Side-chain substitutions in a minibinder against an archaeal HEPN domain-containing protein

The target is a HEPN domain-containing protein from Archaea.

Target sequence: MVEKFWFEKSKEFLELAKKHLDDGYFWFSCFASQQSVEFALKGLLVKYKGMFPFTHDLGELAEKVGKELGVNVPDDIIRYCDLLTPHYVMSRYSQFTEYNRRKAEECLNSAITVIEWIRKNFYINW

Starting binder sequence: MTKEELLEYALRFLIRELLLVKSPEGLPFAAKWDDKINKVMQEIQEAIEKGDEKKIEKKGKELEKLMAKFEKEFDKKFPELKPKLN

A model of the two together, with the target as the first chain:
């Protein structure tokens, strides 16, 4: 139940990111992409360790996954997590950051890549 | 406060946060409270890992007060977003 909740919300946010990209809501697509990865990484930590860091820093979460679960997290996965992290707070600073389709596609593709890495390495089907 | 109780607080905050992202006013409200609540939860988590029982108790009481205030302000400002309690 508890870890399934996190993976289900990860899937919901990934679908929202795709929808908002198609609809032209690019900043929200980036936000949802970040949330999708956050829920997936926290879901892993809940599943195997029963707890997670209370942060929105995806690089920190990914490094915690590597350390606590004894897996090598590829450098590109860490970079995608770091690229996504700022978009959680964009509601407070969106007027200073220009969003466009290319940026939203980068966010979504980064999130998809991280999520596919999780699925393959931990045998989680959601 | 136990690790399981801390997770329950995290879920109570999270279900409201998920509702807040639907509106322009909701996201800044969530972000404001997110900074306060996650900081205290992280401090409790660290105290649990270290076995610092005095800090667990002190910060647990702080979290309880913050959650009560958050939920009260949430209900007042977003009455239409009542979460389902599980």
């Amino acid at each position: 139940m508890v870890e399934k909740f996190w993976f289900e919300k990860s899937k919901e946010f990934l679908e929202l990111a795709k929808k908002h990209l198609d609809d032209g809501y690019f900043w929200f697509s980036c936000f949802a992409s970040q949330q999708s990865v956050e829920f997936a990484l926290k879901g892993l930590l809940v599943k195997y360790k029963g707890m997670f860091p209370f942060t929105h820093d995806l690089g920190e979460l990914a490094e915690k996954v590597g350390k606590e679960l004894g897996v090598n997290v590829p450098d590109d996965i860490i970079r995608y997590c770091d690229l996504l992290t700022p978009h959680y707070v964009m509601s407070r600073y969106s007027q200073f950051t220009e969003y466009n389709r290319r940026k939203a596609e980068e966010c979504l593709n980064s999130a998809i890549t991280v999520i596919e890495w999780i699925r393959k390495n931990f045998y989680i089907n959601w | 406060m136990t690790k399981e109780e801390l997770l329950e607080y995290a879920l109570r905050f999270l279900i409201r946060e998920l509702l807040l992202v639907k509106s322009p006013e909701g996201l800044p409200f969530a972000a404001k409270w997110d900074d306060k609540i996650n900081k205290v939860m992280q401090e409790i988590q660290e105290a649990i890992e270290k076995g610092d029982e005095k800090k667990i108790e002190k910060k647990g009481k702080e979290l309880e007060k913050l959650m009560a205030k958050f939920e009260k302000e949430f209900d007042k400002k977003f009455p239409e977003l009542k979460p389902k309690l599980n």

Every structure and binding outcome described here is a computed prediction, with no laboratory measurement behind it.

Step 1 makes two substitutions in the binder's second helix, M41W and Q45L. Both original residues rest against target F54, and Q45 also hydrogen-bonds to the backbone of target F52. The variant is predicted to bind worse than the start, which remains the reference, meaning the best design so far. The model cannot place the variant reliably. Crowding or a missing hydrogen bond could be responsible, but the two cannot be separated.

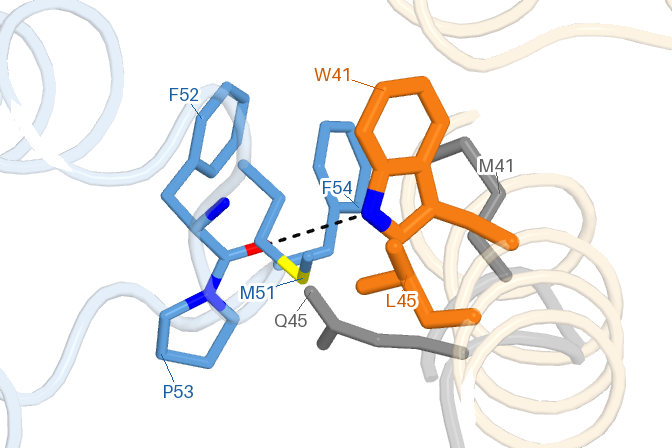
Binder M41W and Q45L near target M51, F52, P53 and F54, with old side chains gray, new ones orange and target residues blue. These views use one predicted model apiece and draw its polar contacts as dashes; some don't hold up in repeat predictions, and the text doesn't count them.

Step 2 tries L18K in the first helix, where the leucine touches target F5, K9, F13 and F39. The modelled interaction gets weaker, and the leucine stays. No dependable bound structure emerges. A positive charge is probably unwelcome among phenylalanine rings and beside another lysine.

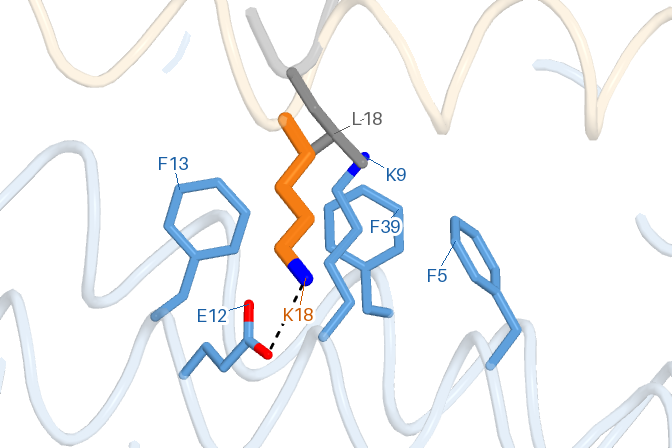
Binder L18K with target F5, K9, E12, F13 and F39.

Step 3 moves back one helical turn for L14D, replacing a leucine that lies against target F5, W6 and F39. This design is predicted to bind far better and becomes the reference. The aspartate still touches target F5, hydrogen-bonds to W6 and forms a salt bridge with K9. Nearby, binder L7 gains target W6 and V46, although some contacts farther along the helix disappear. The likely lesson is that an aromatic patch can offer polar partners, here a tryptophan NH and a lysine amine, which leucine cannot satisfy.

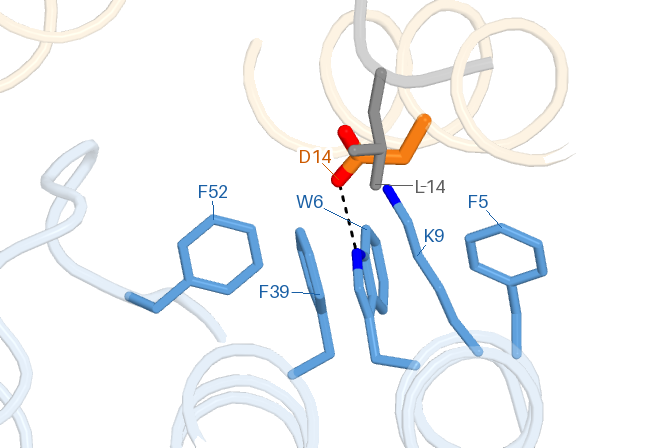
Binder L14D with target F5, W6, K9, F39 and F52.

Step 4 introduces Q42E in the second helix, where the glutamine only grazes target F54. By the model, the variant is less likely to bind, and it is set aside. The glutamate hydrogen-bonds to the backbone of target F54, but binder D14 and E17 lose their salt bridges to target K9. Those losses may outweigh the local gain.

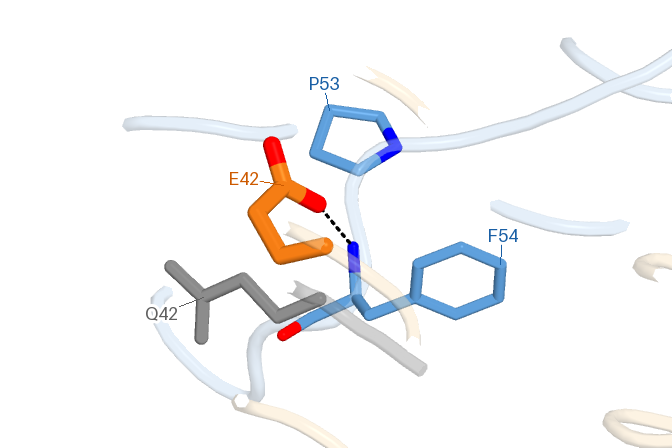
Binder Q42E with target P53 and F54.

Step 5 tests L11E, at a first-helix leucine touching target V2, F5 and W6. Predicted binding is far worse, so the reference stands. The model finds no reliable arrangement of the pair. Glutamate presumably gives up hydrophobic packing and is costly to strip of water against this surface.

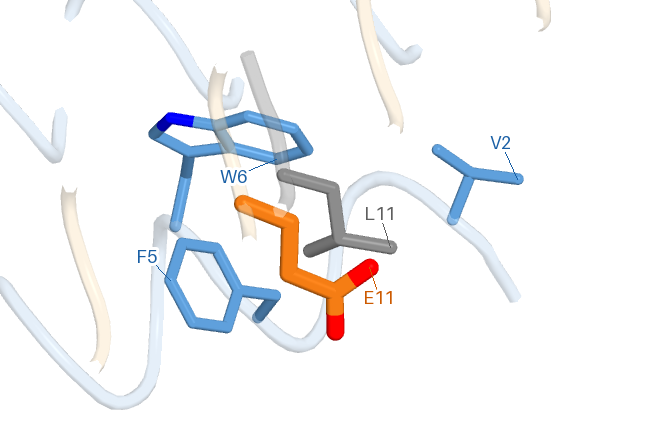
Binder L11E with target V2, F5 and W6.

Step 6 combines E17W in the first helix with Q42S in the second. Binder E17 has a salt bridge to target K9, while Q42 just brushes target F54. The modelled interaction gets stronger, and both substitutions enter the reference. The tryptophan hydrogen-bonds to target Q35 and lies against Q35, F39 and H56, whereas the serine hardly meets the target. The added ring surface is a plausible cause, though neither substitution is tested alone.

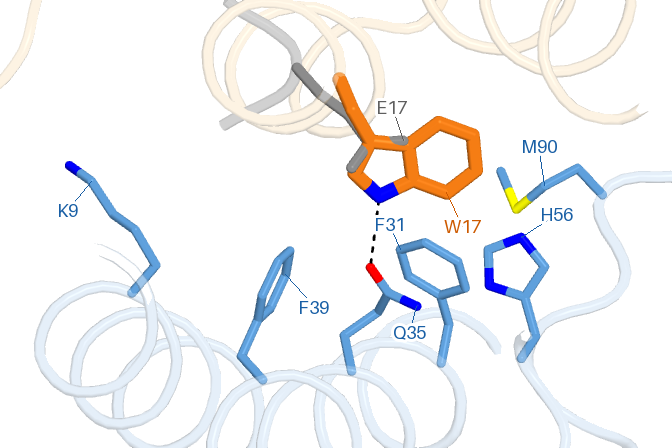
Binder E17W with target K9, F31, Q35, F39, H56 and M90.

Step 7 pairs A10Q with L11W in the first helix. The alanine touches target F54, and the leucine touches target F5 and W6. The model makes this variant far less likely to bind, and neither change is kept. The glutamine reaches target F52 as well as F54, the tryptophan meets only F5, and binder K3 loses its hydrogen bond to the backbone of target K49. Extra bulk at either position may disturb the seating of the helix.

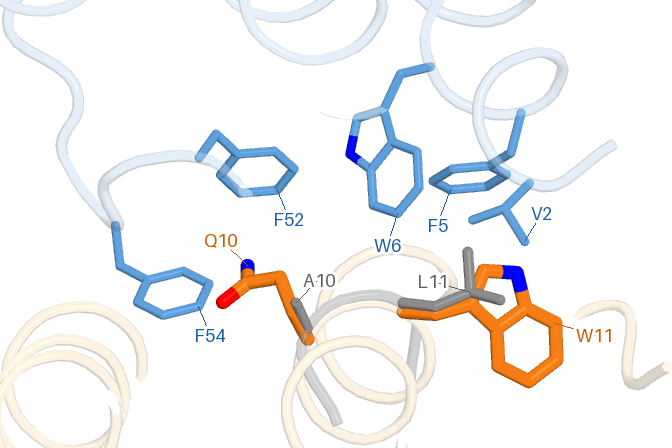
Binder A10Q and L11W with target V2, F5, W6, F52 and F54.

Step 8 makes S42F, where the serine has only a glancing contact with target F54. The variant is predicted to bind far worse, and serine is retained. The ring scarcely touches target F54 either, while binder N38 loses its contact with that residue. Disturbed packing nearby may contribute, but the contacts do not explain so large a drop.

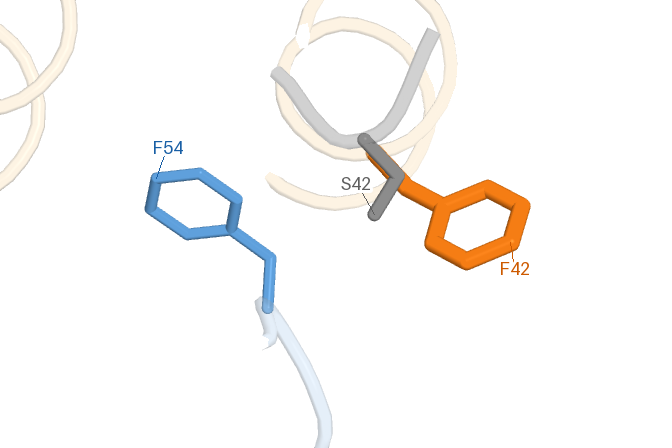
Binder S42F with target F54.

Step 9 applies A10L alone to the alanine facing target F54. The modelled interaction becomes much weaker, leaving the reference unchanged. Leucine adds contact with target F52, but binder K3 and L6 come away from target M51, and the hydrogen bond to the target K49 backbone is again lost. The resemblance to step 7 suggests that a larger residue at position 10 props the start of the helix away from the target.

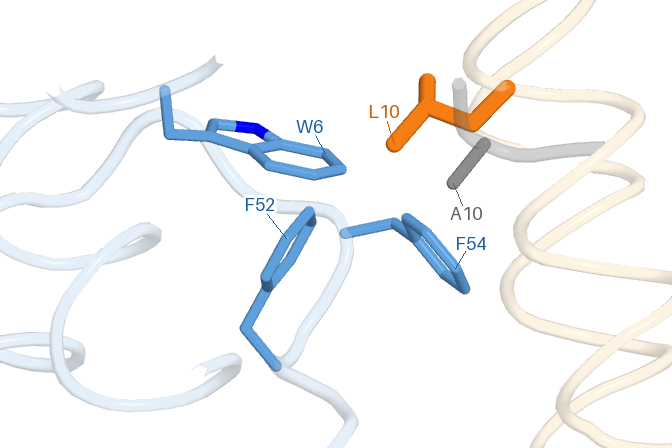
Binder A10L with target W6, F52 and F54.

Step 10 tries L18V, at a leucine that now touches target K9 and F13. The design is more likely to bind, by the model, and becomes the reference. Valine keeps those contacts and adds target F5 and F39, while binder L11 regains target V2. A compact hydrophobic residue probably lets the helix settle into this aromatic patch, which also fits the poorer result with the long, charged lysine.

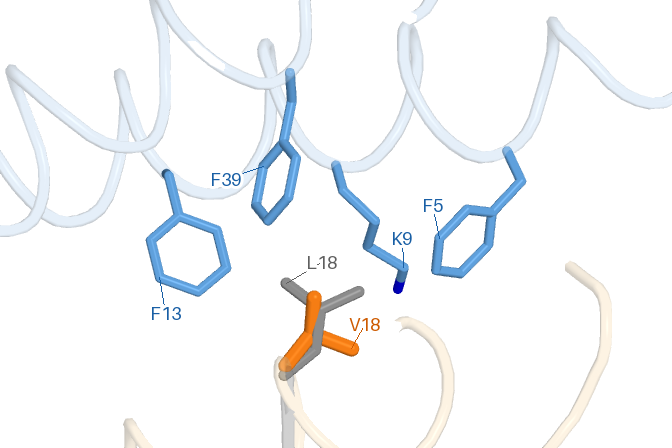
Binder L18V with target F5, K9, F13 and F39.

Step 11 makes W17H. In the current reference, the tryptophan hydrogen-bonds to target Q35 and touches Q35, H56 and M90. Predicted binding is about the same, and tryptophan stays. Histidine instead lies against target Y88 and hydrogen-bonds to it. Either ring seems able to combine packing with a polar contact, though with different partners.

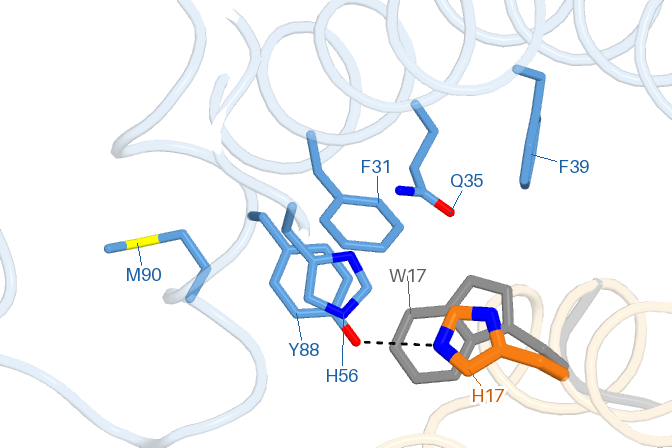
Binder W17H with target F31, Q35, F39, H56, Y88 and M90.

Step 12 introduces L27T in the second helix, where the leucine meets target W27 and M90. The modelled interaction hardly changes, and the reference is kept. Threonine has no lasting contact with the target, which suggests that the leucine's packing contributes little.

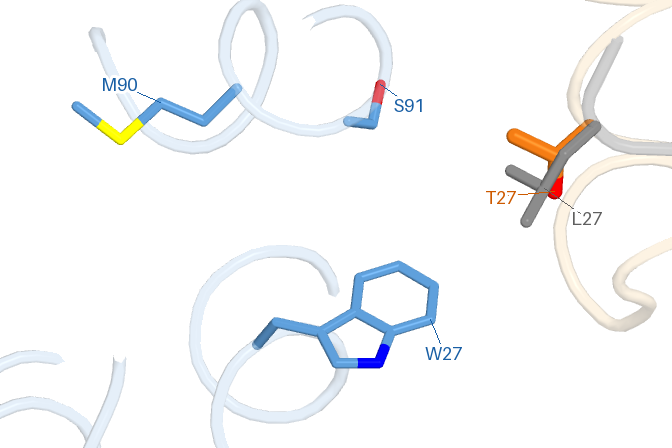
Binder L27T with target W27, M90 and S91.

Step 13 tests A31G one turn along, removing a methyl group that touches target M90. By the model, binding is about as likely as before, so alanine remains. Glycine makes no steady contact, and binder W17 also loses target M90. As in step 12, packing against this methionine appears dispensable.

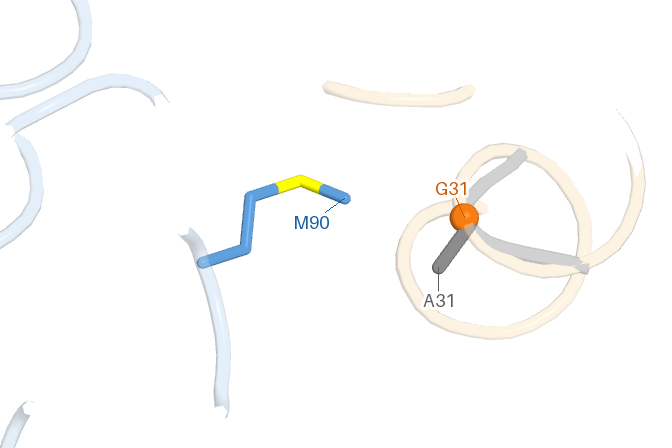
Binder A31G with target M90.

Step 14 combines N38E in the second helix with F74R in the third. The asparagine rests on target F54, while the phenylalanine has no persistent target contact. The variant is predicted to bind worse and is dropped. Glutamate keeps target F54 and adds packing and a hydrogen bond with H56, while arginine stays off the interface. Binder W17, however, loses target H56 and M90. Competition for the histidine or poorer packing within the binder could be the cost, so neither substitution can be singled out.

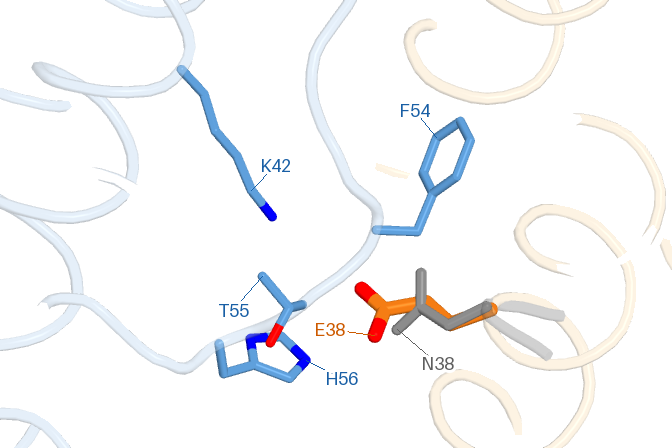
Binder N38E with target K42, F54, T55 and H56.

Step 15 makes L11F, at the leucine contacting target V2, F5 and W6. The modelled interaction is of similar strength, and leucine is retained. Phenylalanine keeps target F5 and W6 but not V2. Set beside L11E, this suggests that hydrophobic cover for those rings matters more than its exact shape.

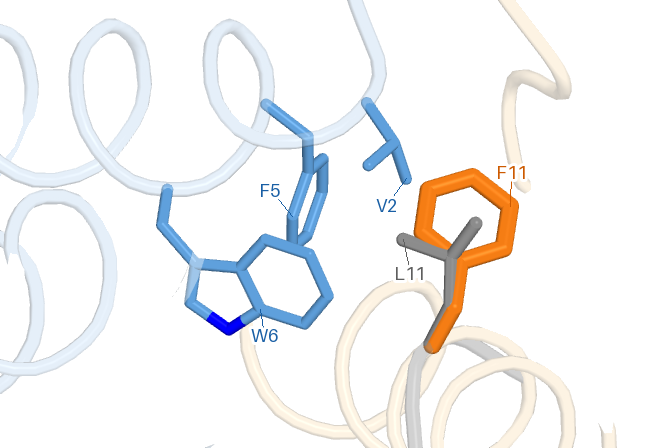
Binder L11F with target V2, F5 and W6.

Step 16 tries N86Q in the binder's C-terminal loop, where the asparagine makes no stable target contact. Predicted binding is essentially unchanged, and the reference stands. Glutamine finds no partner either, as expected for a conservative change away from the interface.

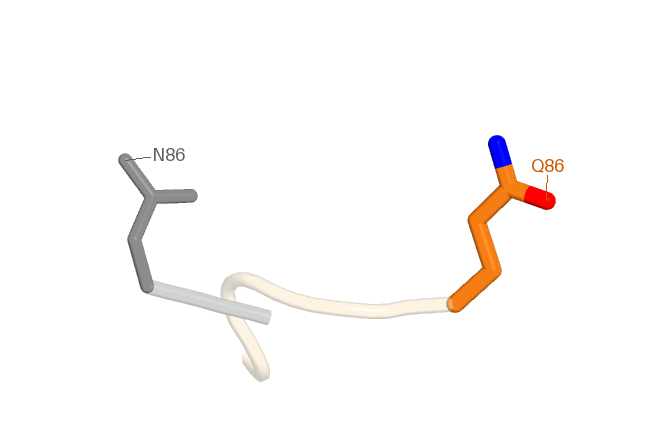
Binder N86Q, with the old binder laid onto the new pose and no target residue close enough to draw.

Step 17 introduces I15E in the first helix, where isoleucine touches target F5. The model rates the variant about equally likely to bind, and it is not carried forward. Glutamate still touches target F5, perhaps through its methylene groups while its charge stays in water.

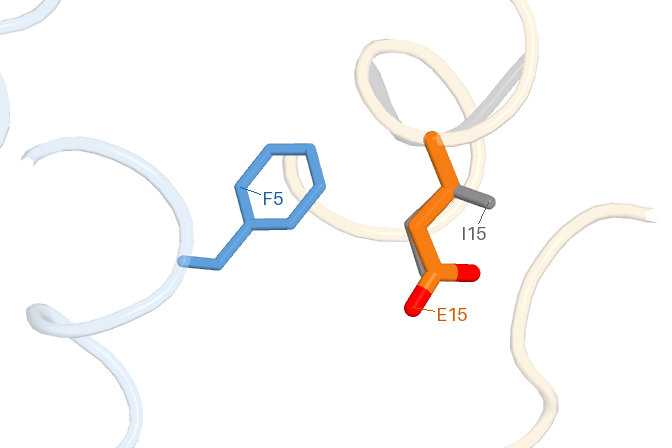
Binder I15E with target F5.

Step 18 pairs K3R with L11Y in the first helix. The lysine hydrogen-bonds to the backbone of target K49 and touches G50 and M51, while the leucine meets target V2, F5 and W6. The variant is predicted to bind about as well as the reference, which stays. Arginine preserves only the hydrogen bond, tyrosine covers target F5 and W6, and binder D14 and W17 gain target F39. Both substitutions may be tolerated, although opposing effects could also cancel.

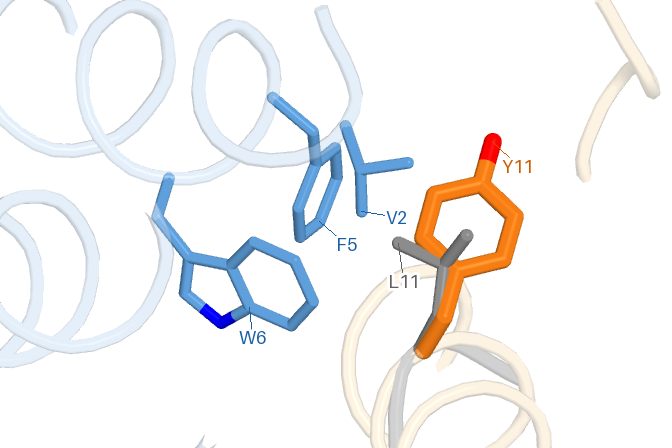
Binder L11Y with target V2, F5 and W6.

Step 19 tests Q45I, at the second-helix glutamine that touches target F54 and hydrogen-bonds to the backbone of F52. The modelled interaction holds roughly level, and glutamine is kept. Isoleucine lies against target M51 and F54, and binder K3 loses its bond to target K49. New hydrophobic packing probably offsets the lost hydrogen bonding. This hints that M41W is the costlier change in step 1, though leucine and isoleucine need not behave alike.

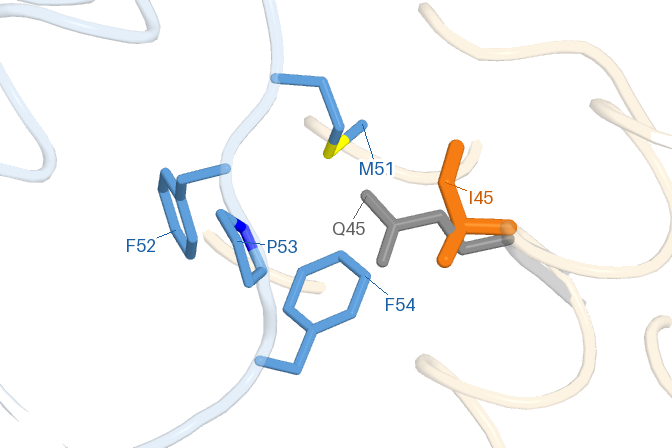
Binder Q45I with target M51, F52, P53 and F54.

The best design overall is the reference from step 10, carrying L14D, E17W, L18V and Q42S. It is predicted to bind far better than the start, with a confidently modelled interface.

Final binder sequence: MTKEELLEYALRFDIRWVLLVKSPEGLPFAAKWDDKINKVMSEIQEAIEKGDEKKIEKKGKELEKLMAKFEKEFDKKFPELKPKLN

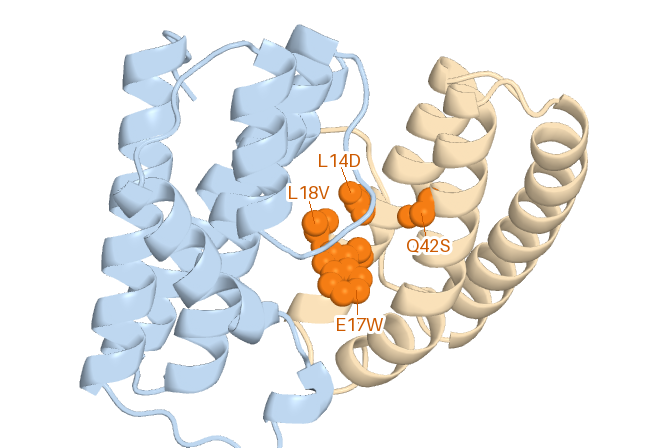
The whole final complex, with the target pale blue, the binder pale orange and the side chains that differ from the start as orange spheres.

Against this target, the predictions favor a first helix that covers the aromatic surface while satisfying its polar groups. The clearest gain comes from aspartate at binder position 14, hydrogen-bonded to target W6 and near K9. Position 18 favors compact, hydrophobic valine against target F5, F13 and F39. Position 11 suits leucine or phenylalanine over target F5 and W6, and position 17 accepts a hydrogen-bonding ring, either tryptophan or histidine. Along the target loop from M51 to F54, the favored design keeps a small alanine at position 10, with binder L6, L7, N38, M41 and Q45 supplying the surrounding contacts.

The predictions argue against bulk at binder position 10, glutamate at 11, lysine at 18, and glutamate or phenylalanine at 42, where a neutral polar residue looks safer. Positions 15, 27, 31, 45 and 86 tolerate the single substitutions tried. Throughout, a new local contact is worth weighing against the packing it displaces elsewhere along the interface.